# Nanobody mutations against a KTSC domain-containing protein

The target is a KTSC domain-containing protein from Pseudomonadota.

Target sequence: MAYVQSSALEQVSYDEREHVLRAKFRESGRTYAYHHVPQELYDGLILADSLGAYFNAHIRDHFEYEEVAN

Starting nanobody, numbered sequentially: QVQLVESGGGLVQAGGSLRLSCAASGFTEGFGPVHWYRQAPGKEREWVAAINWSRPLTHYADSVKGRFTISRDNAKNTVYLQMNSLKPEDTAVYYCNVRVFSPGGKIEHYWGQGTQVTVSS

In silico complex, binder last:
């Protein structure tokens, strides 16, 4: 079980074809790839007041993920 | 160079309307969603509304939902905030914010200088 605090996101990108969300967290400097993330959730993330809060509520514990190279 | 210029602020009586503009220039690549924030004296900056540029998606704070409408004019690179049924509580400096997601995925924020809205009773 990976626990991710509601830290500020430093970088975020989304692959529309593969439905993969990549997120780099400011505090850890680590990057994670989240799989099978629907476009609608990415759209909501970039529209949110707080990207970190939205991520924690809708993405963090809802999709398979792995750490990837920066 | 990136510039954001807010306009349309002013003094209006409660129940009135104003339309704010956020004109964007200097973006050589696409830019991300546009957000409106406001800040009253002595208070923290408060998020108001957002619009996605590539997809026509909008989102509003509960305090303004039903009264404010965010929109865009792609030909003018301008985002608007139509504010109806204004209340004294809406008095604030309104700022637009653009979030740019560079090719490497880095998130950059650009802010305008703000426009004052004053709602009198």
């Amino acid at each position: 079980m990976a626990y991710v605090q509601s830290s500020a996101l430093e970088q975020v990108s989304y692959d529309e074809r593969e439905h993969v969300l990549r997120a780099k967290f400011r505090e850890s400097g680590r990057t994670y790839a989240y799989h099978h993330v629907p476009q609608e959730l990415y759209d909501g993330l970039i529209l949110a007041d707080s990207l970190g809060a939205y991520f924690n509520a809708h993405i963090r514990d809802h999709f398979e993920y792995e750490e990837v190279a920066n | 160079q990136v510039q954001l210029v807010e306009s349309g602020g002013g003094l209006v009586q409660a129940g009135g309307s104003l339309r704010l503009s956020c004109a964007a220039s200097g973006f050589t690549e696409g830019f991300g969603p546009v957000h409106w924030y406001r800040q009253a004296p002595g208070k923290e900056r408060e998020w108001v509304a957002a619009i996605n540029w590539s997809r026509p998606l909008t989102h509003y704070a509960d305090s303004v939902k039903g009264r404010f409408t965010i929109s865009r004019d792609n030909a003018k690179n301008t985002v608007y905030l139509q504010m109806n049924s204004l209340k004294p509580e809406d008095t604030a400096v309104y700022y637009c914010n653009v979030r740019v997601f560079s090719p490497g995925g880095k998130i950059e924020h650009y802010w305008g200088q703000g426009t004052q809205v004053t709602v009198s009773s």

All structures and binding outcomes here are computed, and none has been checked by experiment.

## Trial 1: R55Y+L57E+G105N+I107K

Problem: What does R55Y+L57E+G105N+I107K, spanning CDR2 and CDR3, do to the starting nanobody?

Solution: It is predicted to diminish binding. Neither version docks reliably in the model, so contacts cannot explain the difference. The starting design remains the template, the best design so far.

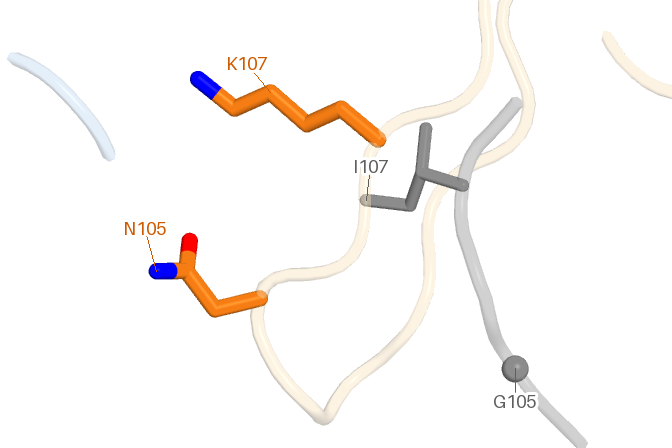
Close-up of I107K and G105N, with old side chains gray and new ones orange; target residues, blue in these close-ups, are too distant to appear. Throughout, dashed lines are the polar contacts of just the one model drawn; some don't hold up in repeat predictions, and the text doesn't count them.

## Trial 2: G105L

Problem: What happens when G105L puts leucine in CDR3?

Solution: This mutation is predicted to boost binding greatly and joins the template. The nanobody now has a well-defined pose, although Leu105 only grazes the target's Glu10 and Gln11. Such light contact hardly explains the gain; replacing flexible glycine may help the loop settle against this target strand.

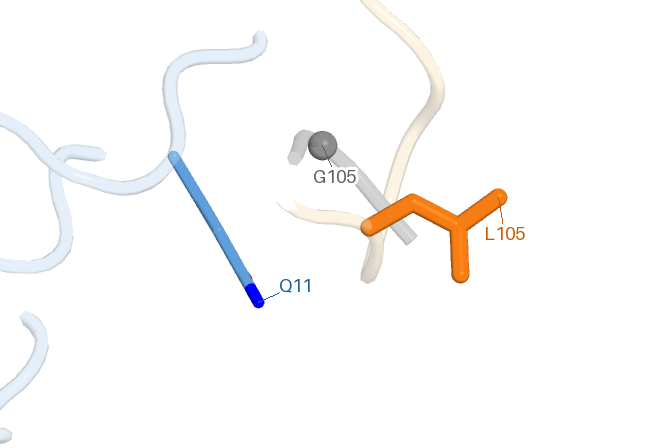
G105L beside the target's Gln11.

## Trial 3: A50G+I51P+G104N+I107L

Problem: How does A50G+I51P+G104N+I107L fare?

Solution: It is predicted to diminish binding sharply, leaving no reliable pose. In the template's CDR2, Ala50 rests on the target's Leu47 and Ile51 brushes it. In CDR3, the Gly104 backbone hydrogen-bonds to the target's Gln11, while Ile107 lies along target residues Leu9 to Val12. Either loop could be disturbed, and the template stays.

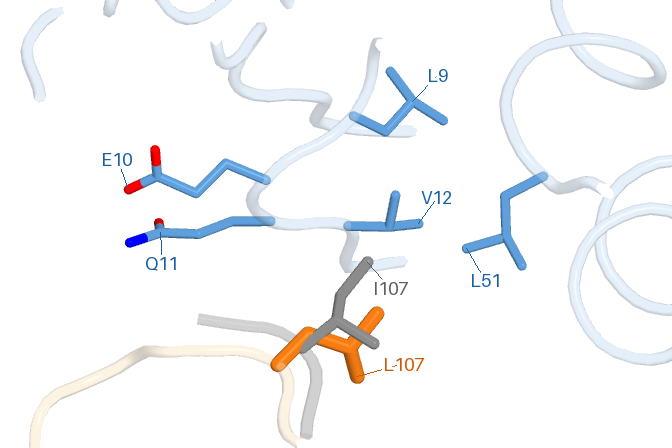
I107L with target residues Leu9 to Val12 and Leu51.

## Trial 4: K106V

Problem: What follows from K106V in CDR3?

Solution: A large drop in binding is predicted, so Lys106 stays. It lies against the target's Glu10, and with valine the pose becomes uncertain. A long, positive side chain probably suits this acidic neighbor better than a short, branched one.

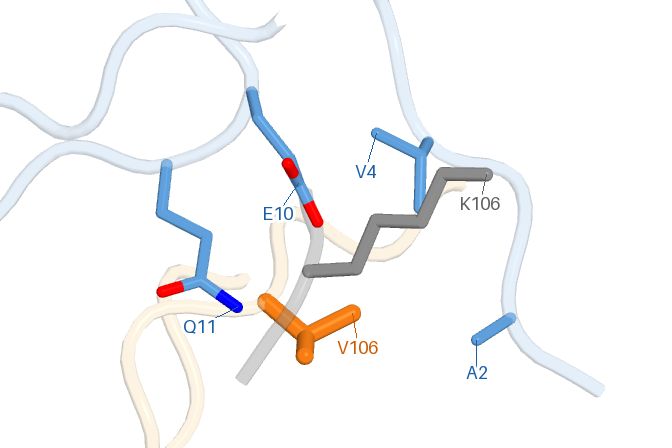
K106V with the target's Ala2, Val4, Glu10 and Gln11.

## Trial 5: P33S+P103R+G104Y+E108R

Problem: What comes of P33S+P103R+G104Y+E108R, in CDR1 and CDR3?

Solution: The set is predicted to boost binding greatly and becomes the template. Where Pro33 simply leaned on the target's Ile46, Ser33 hydrogen-bonds to its backbone, something proline has no donor for. Tyr104 keeps glycine's backbone bond to the target's Gln11. Pro103 grazed the target's Ser13, whereas Arg103 sits near its Arg22, a potentially repulsive pairing. Position 108 makes no lasting contact before or after.

Elsewhere, the binder's Leu105 gains a backbone hydrogen bond to Gln11 and its His59 settles on Leu47. Its Arg55 gives up a salt bridge with the target's Glu16 and now packs against Asp43. No single mutation can take the credit.

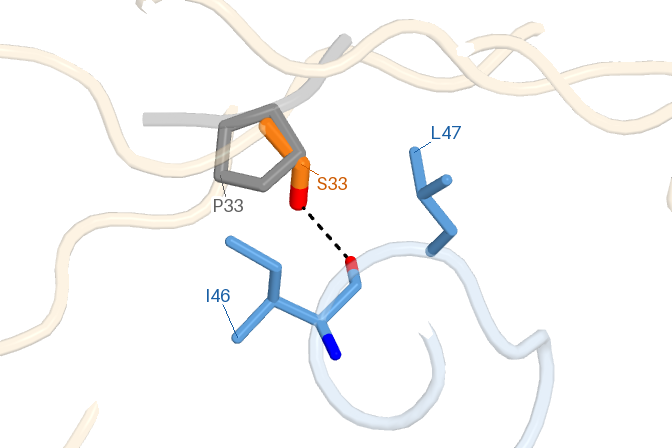
P33S with the target's Ile46 and Leu47.

## Trial 6: A50V+I51V+Y104F+I107T

Problem: How does the template respond to A50V+I51V+Y104F+I107T?

Solution: Predicted binding falls steeply, with no dependable pose, and the set is dropped. Valine may crowd the target's Leu47 where Ala50 fitted, and threonine makes the contact of position 107 with the target strand more polar. The changes at 51 and 104 cannot be judged separately.

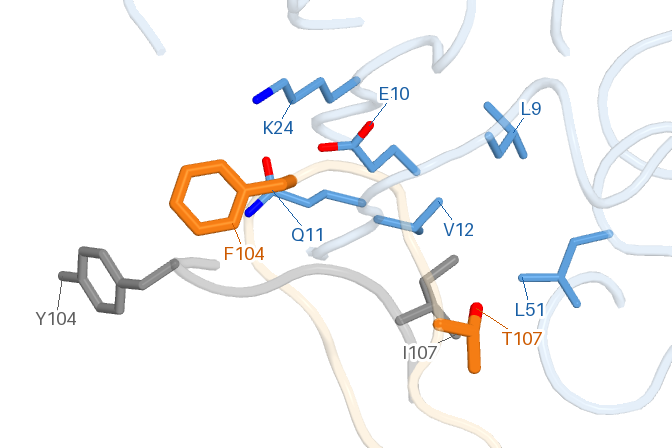
I107T and Y104F with target residues Leu9 to Val12, Lys24 and Leu51.

## Trial 7: F101M

Problem: What is the effect of F101M in CDR3?

Solution: Methionine is predicted to diminish binding severely, so Phe101 is kept. Its ring nestles against the target's Val12, Ile46 and Leu51, while the variant has no trustworthy pose. This hydrophobic patch seems to need a broad, rigid side chain rather than a flexible one.

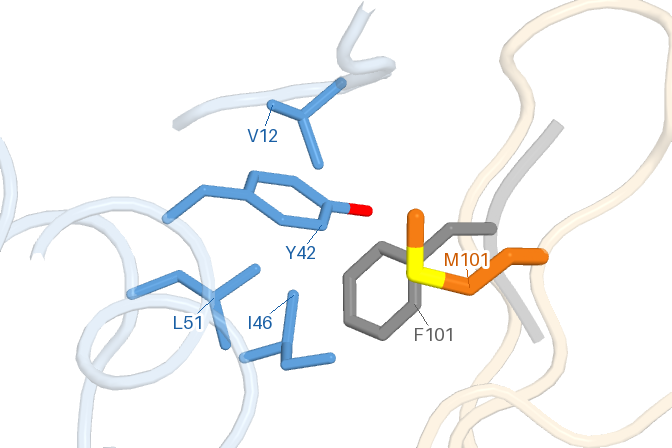
F101M among the target's Val12, Tyr42, Ile46 and Leu51.

## Trial 8: L57F+T58N+F101L+I107L

Problem: Where does L57F+T58N+F101L+I107L lead?

Solution: Much weaker binding is predicted, and the template stands. The binder's Leu57 had rested on the target's Asp43, with Thr58 skimming Leu47. Docking becomes unreliable although positions 101 and 107 stay hydrophobic, which suggests that shape matters, though the CDR2 changes may contribute.

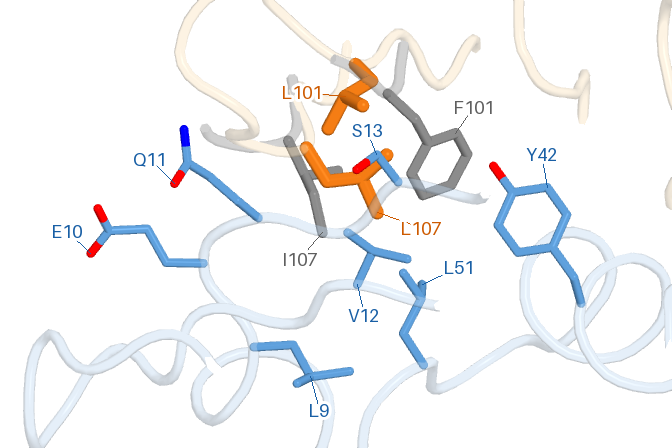
I107L and F101L with target residues Leu9 to Ser13, Tyr42 and Leu51.

## Trial 9: I107T

Problem: What does I107T do alone?

Solution: It is predicted to diminish binding greatly and is not kept. Ile107 covers the target's Leu9, Glu10, Gln11 and Val12 and shares a backbone-to-backbone hydrogen bond with Glu10. Threonine could make that bond too, so the loss of a clear pose probably reflects its smaller, more polar side chain. This mutation could by itself account for trial 6.

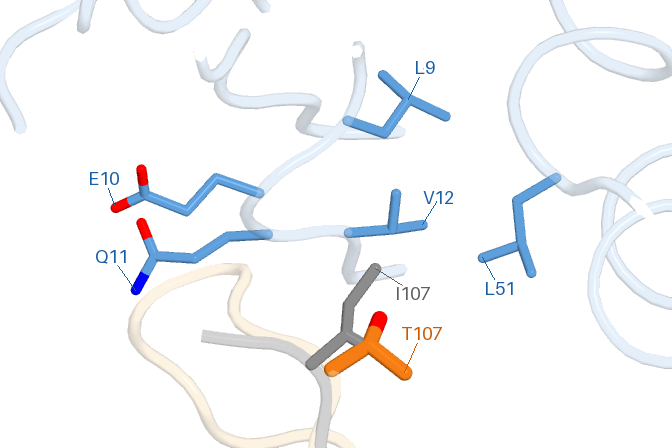
I107T with target residues Leu9 to Val12 and Leu51.

## Trial 10: G32R+S33A+R99L+K106G

Problem: How does G32R+S33A+R99L+K106G compare with the template?

Solution: The model predicts far weaker binding and no firm pose, so nothing carries forward. The binder's Arg99 had hydrogen-bonded to the backbone of the target's Ala48 and Asp49 while lying on Leu51. Leucine cannot supply those bonds, nor can alanine replace the Ser33 hydroxyl. The side chain of Lys106 also disappears, and arginine adds bulk where Gly32 skirted the target's Ile46.

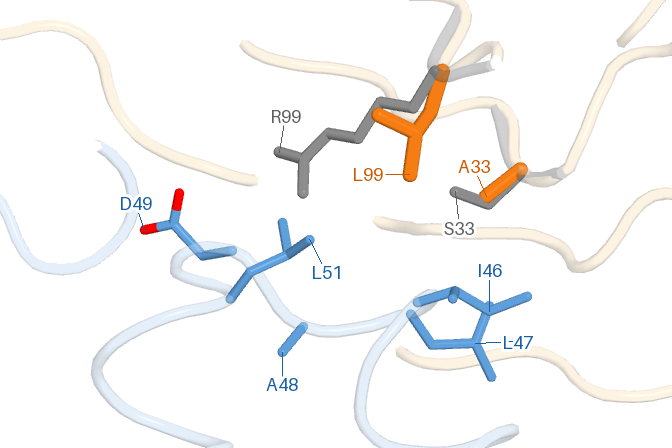
R99L and S33A with target residues Ile46 to Asp49 and Leu51.

## Trial 11: S102F

Problem: What happens with S102F in CDR3?

Solution: Phenylalanine is predicted to diminish binding drastically, and Ser102 stays. Serine only brushes the target's Gln11, Val12 and Ser13, so these contacts say little about why the pose is lost. A larger residue may alter the loop's shape.

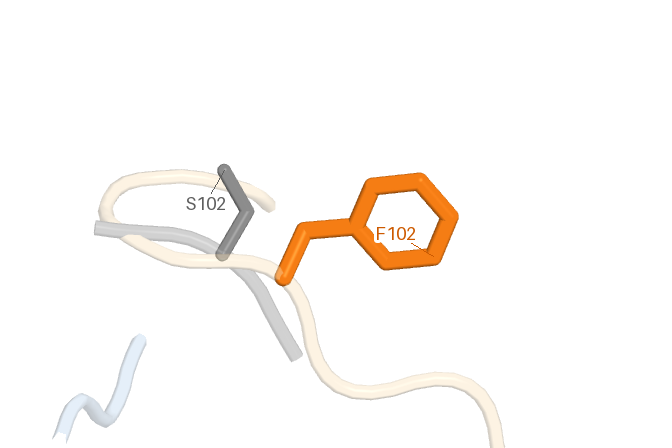
S102F, with no target residue near enough to draw.

## Trial 12: S33Q+I51Y+S102N+L105R

Problem: What does S33Q+I51Y+S102N+L105R bring?

Solution: It brings a large predicted loss of binding and an uncertain pose, leaving the template unchanged. Glutamine may be too long to copy the bond from Ser33 to the target's Ile46. The set also enlarges two lightly contacting residues and removes the leucine gained in trial 2, so the cause is unresolved.

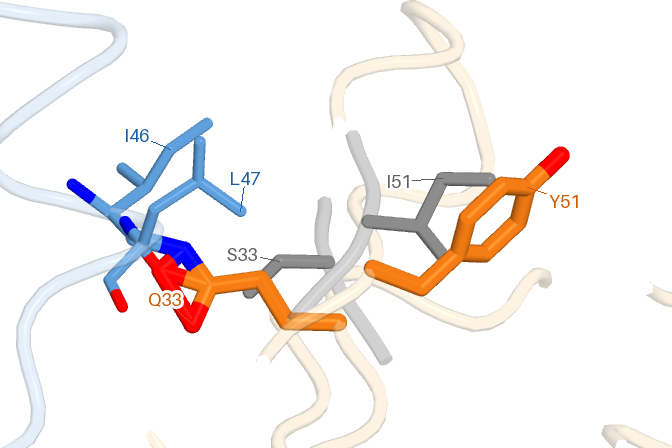
S33Q and I51Y with the target's Ile46 and Leu47.

## Trial 13: S33N+H35I+F101V+I107P

Problem: How does S33N+H35I+F101V+I107P affect the interface?

Solution: These mutations are predicted to diminish binding heavily and are discarded. Like Ser33, the binder's His35 had hydrogen-bonded to the target's Ile46 backbone, and it also leaned on Leu47. Isoleucine cannot make that bond, valine lacks the Phe101 ring, and proline has no backbone NH to offer the target's Glu10. Any of these might unsettle the pose.

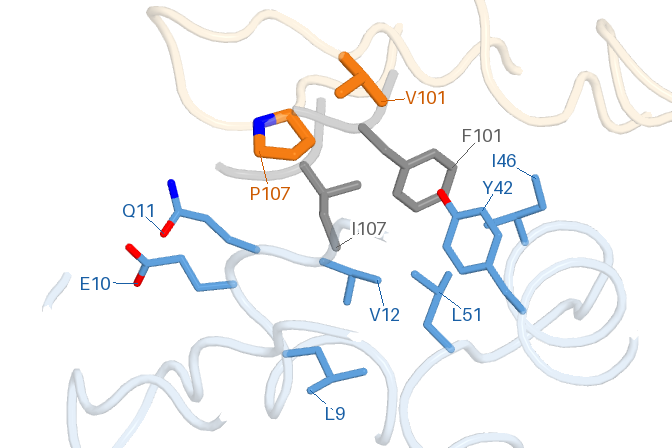
I107P and F101V with target residues Leu9 to Val12, Tyr42, Ile46 and Leu51.

## Trial 14: L57I+S102D+K106E+I107L

Problem: What results from L57I+S102D+K106E+I107L?

Solution: Binding is predicted to weaken greatly, so the template holds. Two acidic residues enter CDR3, one replacing Lys106 beside the target's Glu10, and repulsion may explain the unreliable docking. The altered branching at 57 and 107 could also matter.

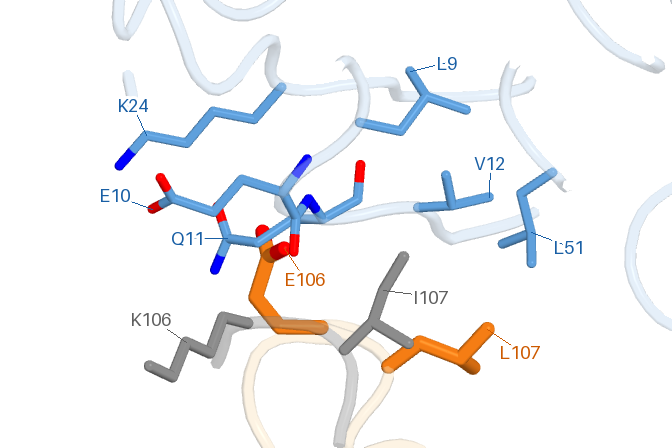
I107L and K106E with target residues Leu9 to Val12, Lys24 and Leu51.

## Trial 15: N52F+R55K+L57A+T58S

Problem: What does N52F+R55K+L57A+T58S, all within CDR2, do?

Solution: It is predicted to diminish binding strongly, without a settled pose, and is set aside. The binder's Arg55 had formed a salt bridge with the target's Asp43, with Leu57 alongside. Lysine keeps the charge but changes the geometry, and alanine covers less surface. Phenylalanine may not fit where Asn52 skimmed the target's Asp43, Ile46 and Leu47.

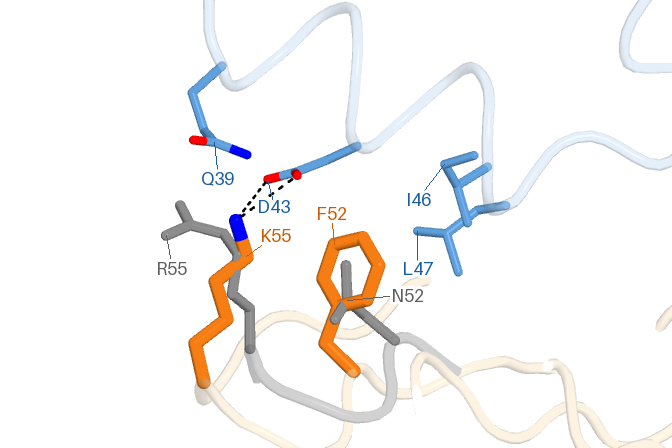
N52F and R55K with the target's Gln39, Asp43, Ile46 and Leu47.

## Trial 16: N52V+L57R+Y104N+L105S

Problem: How does N52V+L57R+Y104N+L105S turn out?

Solution: Predicted binding is far lower, the pose is doubtful, and the template is retained. Tyr104 and Leu105 had bonded to the target's Gln11 through their backbones, so their replacements may act through loop shape. The CDR2 changes near the target's Asp43 could equally be responsible.

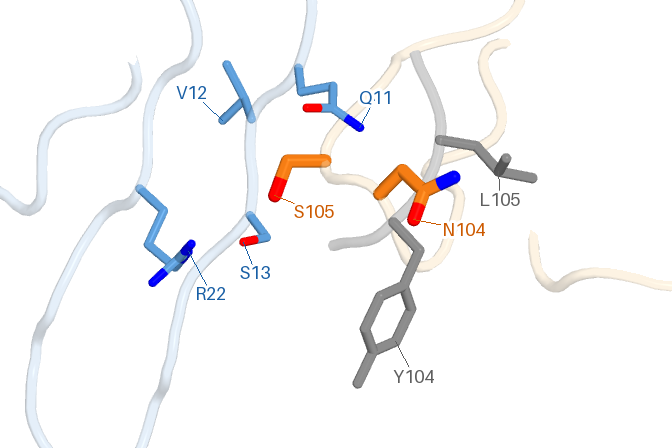
L105S and Y104N with target residues Gln11 to Ser13 and Arg22.

## What this target wants from a binder

The best design comes from trial 5 and carries P33S+P103R+G104Y+G105L+E108R. It is predicted to bind far better than the start.

Final sequence: QVQLVESGGGLVQAGGSLRLSCAASGFTEGFGSVHWYRQAPGKEREWVAAINWSRPLTHYADSVKGRFTISRDNAKNTVYLQMNSLKPEDTAVYYCNVRVFSRYLKIRHYWGQGTQVTVSS

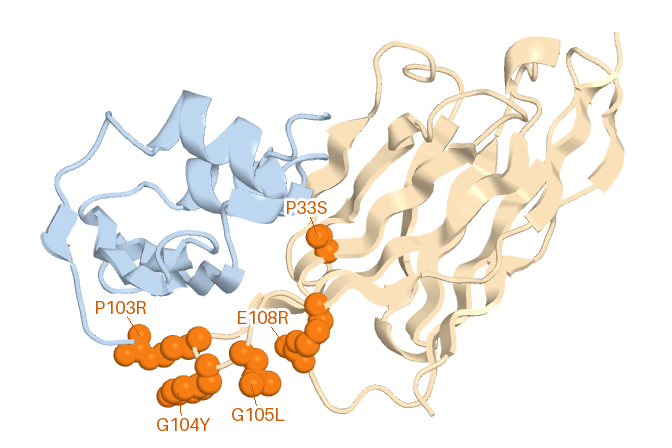
The final complex, with the target pale blue, the binder pale orange and side chains that differ from the start as orange spheres.

The predictions favor a CDR3 that follows the target's Leu9 to Val12 strand with backbone hydrogen bonds from positions 104, 105 and 107. Single mutations support an aromatic ring at 101, a small residue at 102, leucine over glycine at 105, a long positive side chain at 106 and hydrophobic isoleucine at 107.

Other preferences rest on modelled contacts and combined mutations. The binder's Ser33, His35 and Arg99 offer hydrogen bonds to the target's backbone at Ile46, Ala48 and Asp49. Its Ala50 and His59 meet Leu47, its Arg55 and Leu57 meet Asp43, and its framework residues Tyr37 and Trp47 meet Asp49.

The predictions argue against removing these hydrogen-bond donors, placing acid beside the target's Glu10, or assuming that one hydrophobic side chain can stand in for another.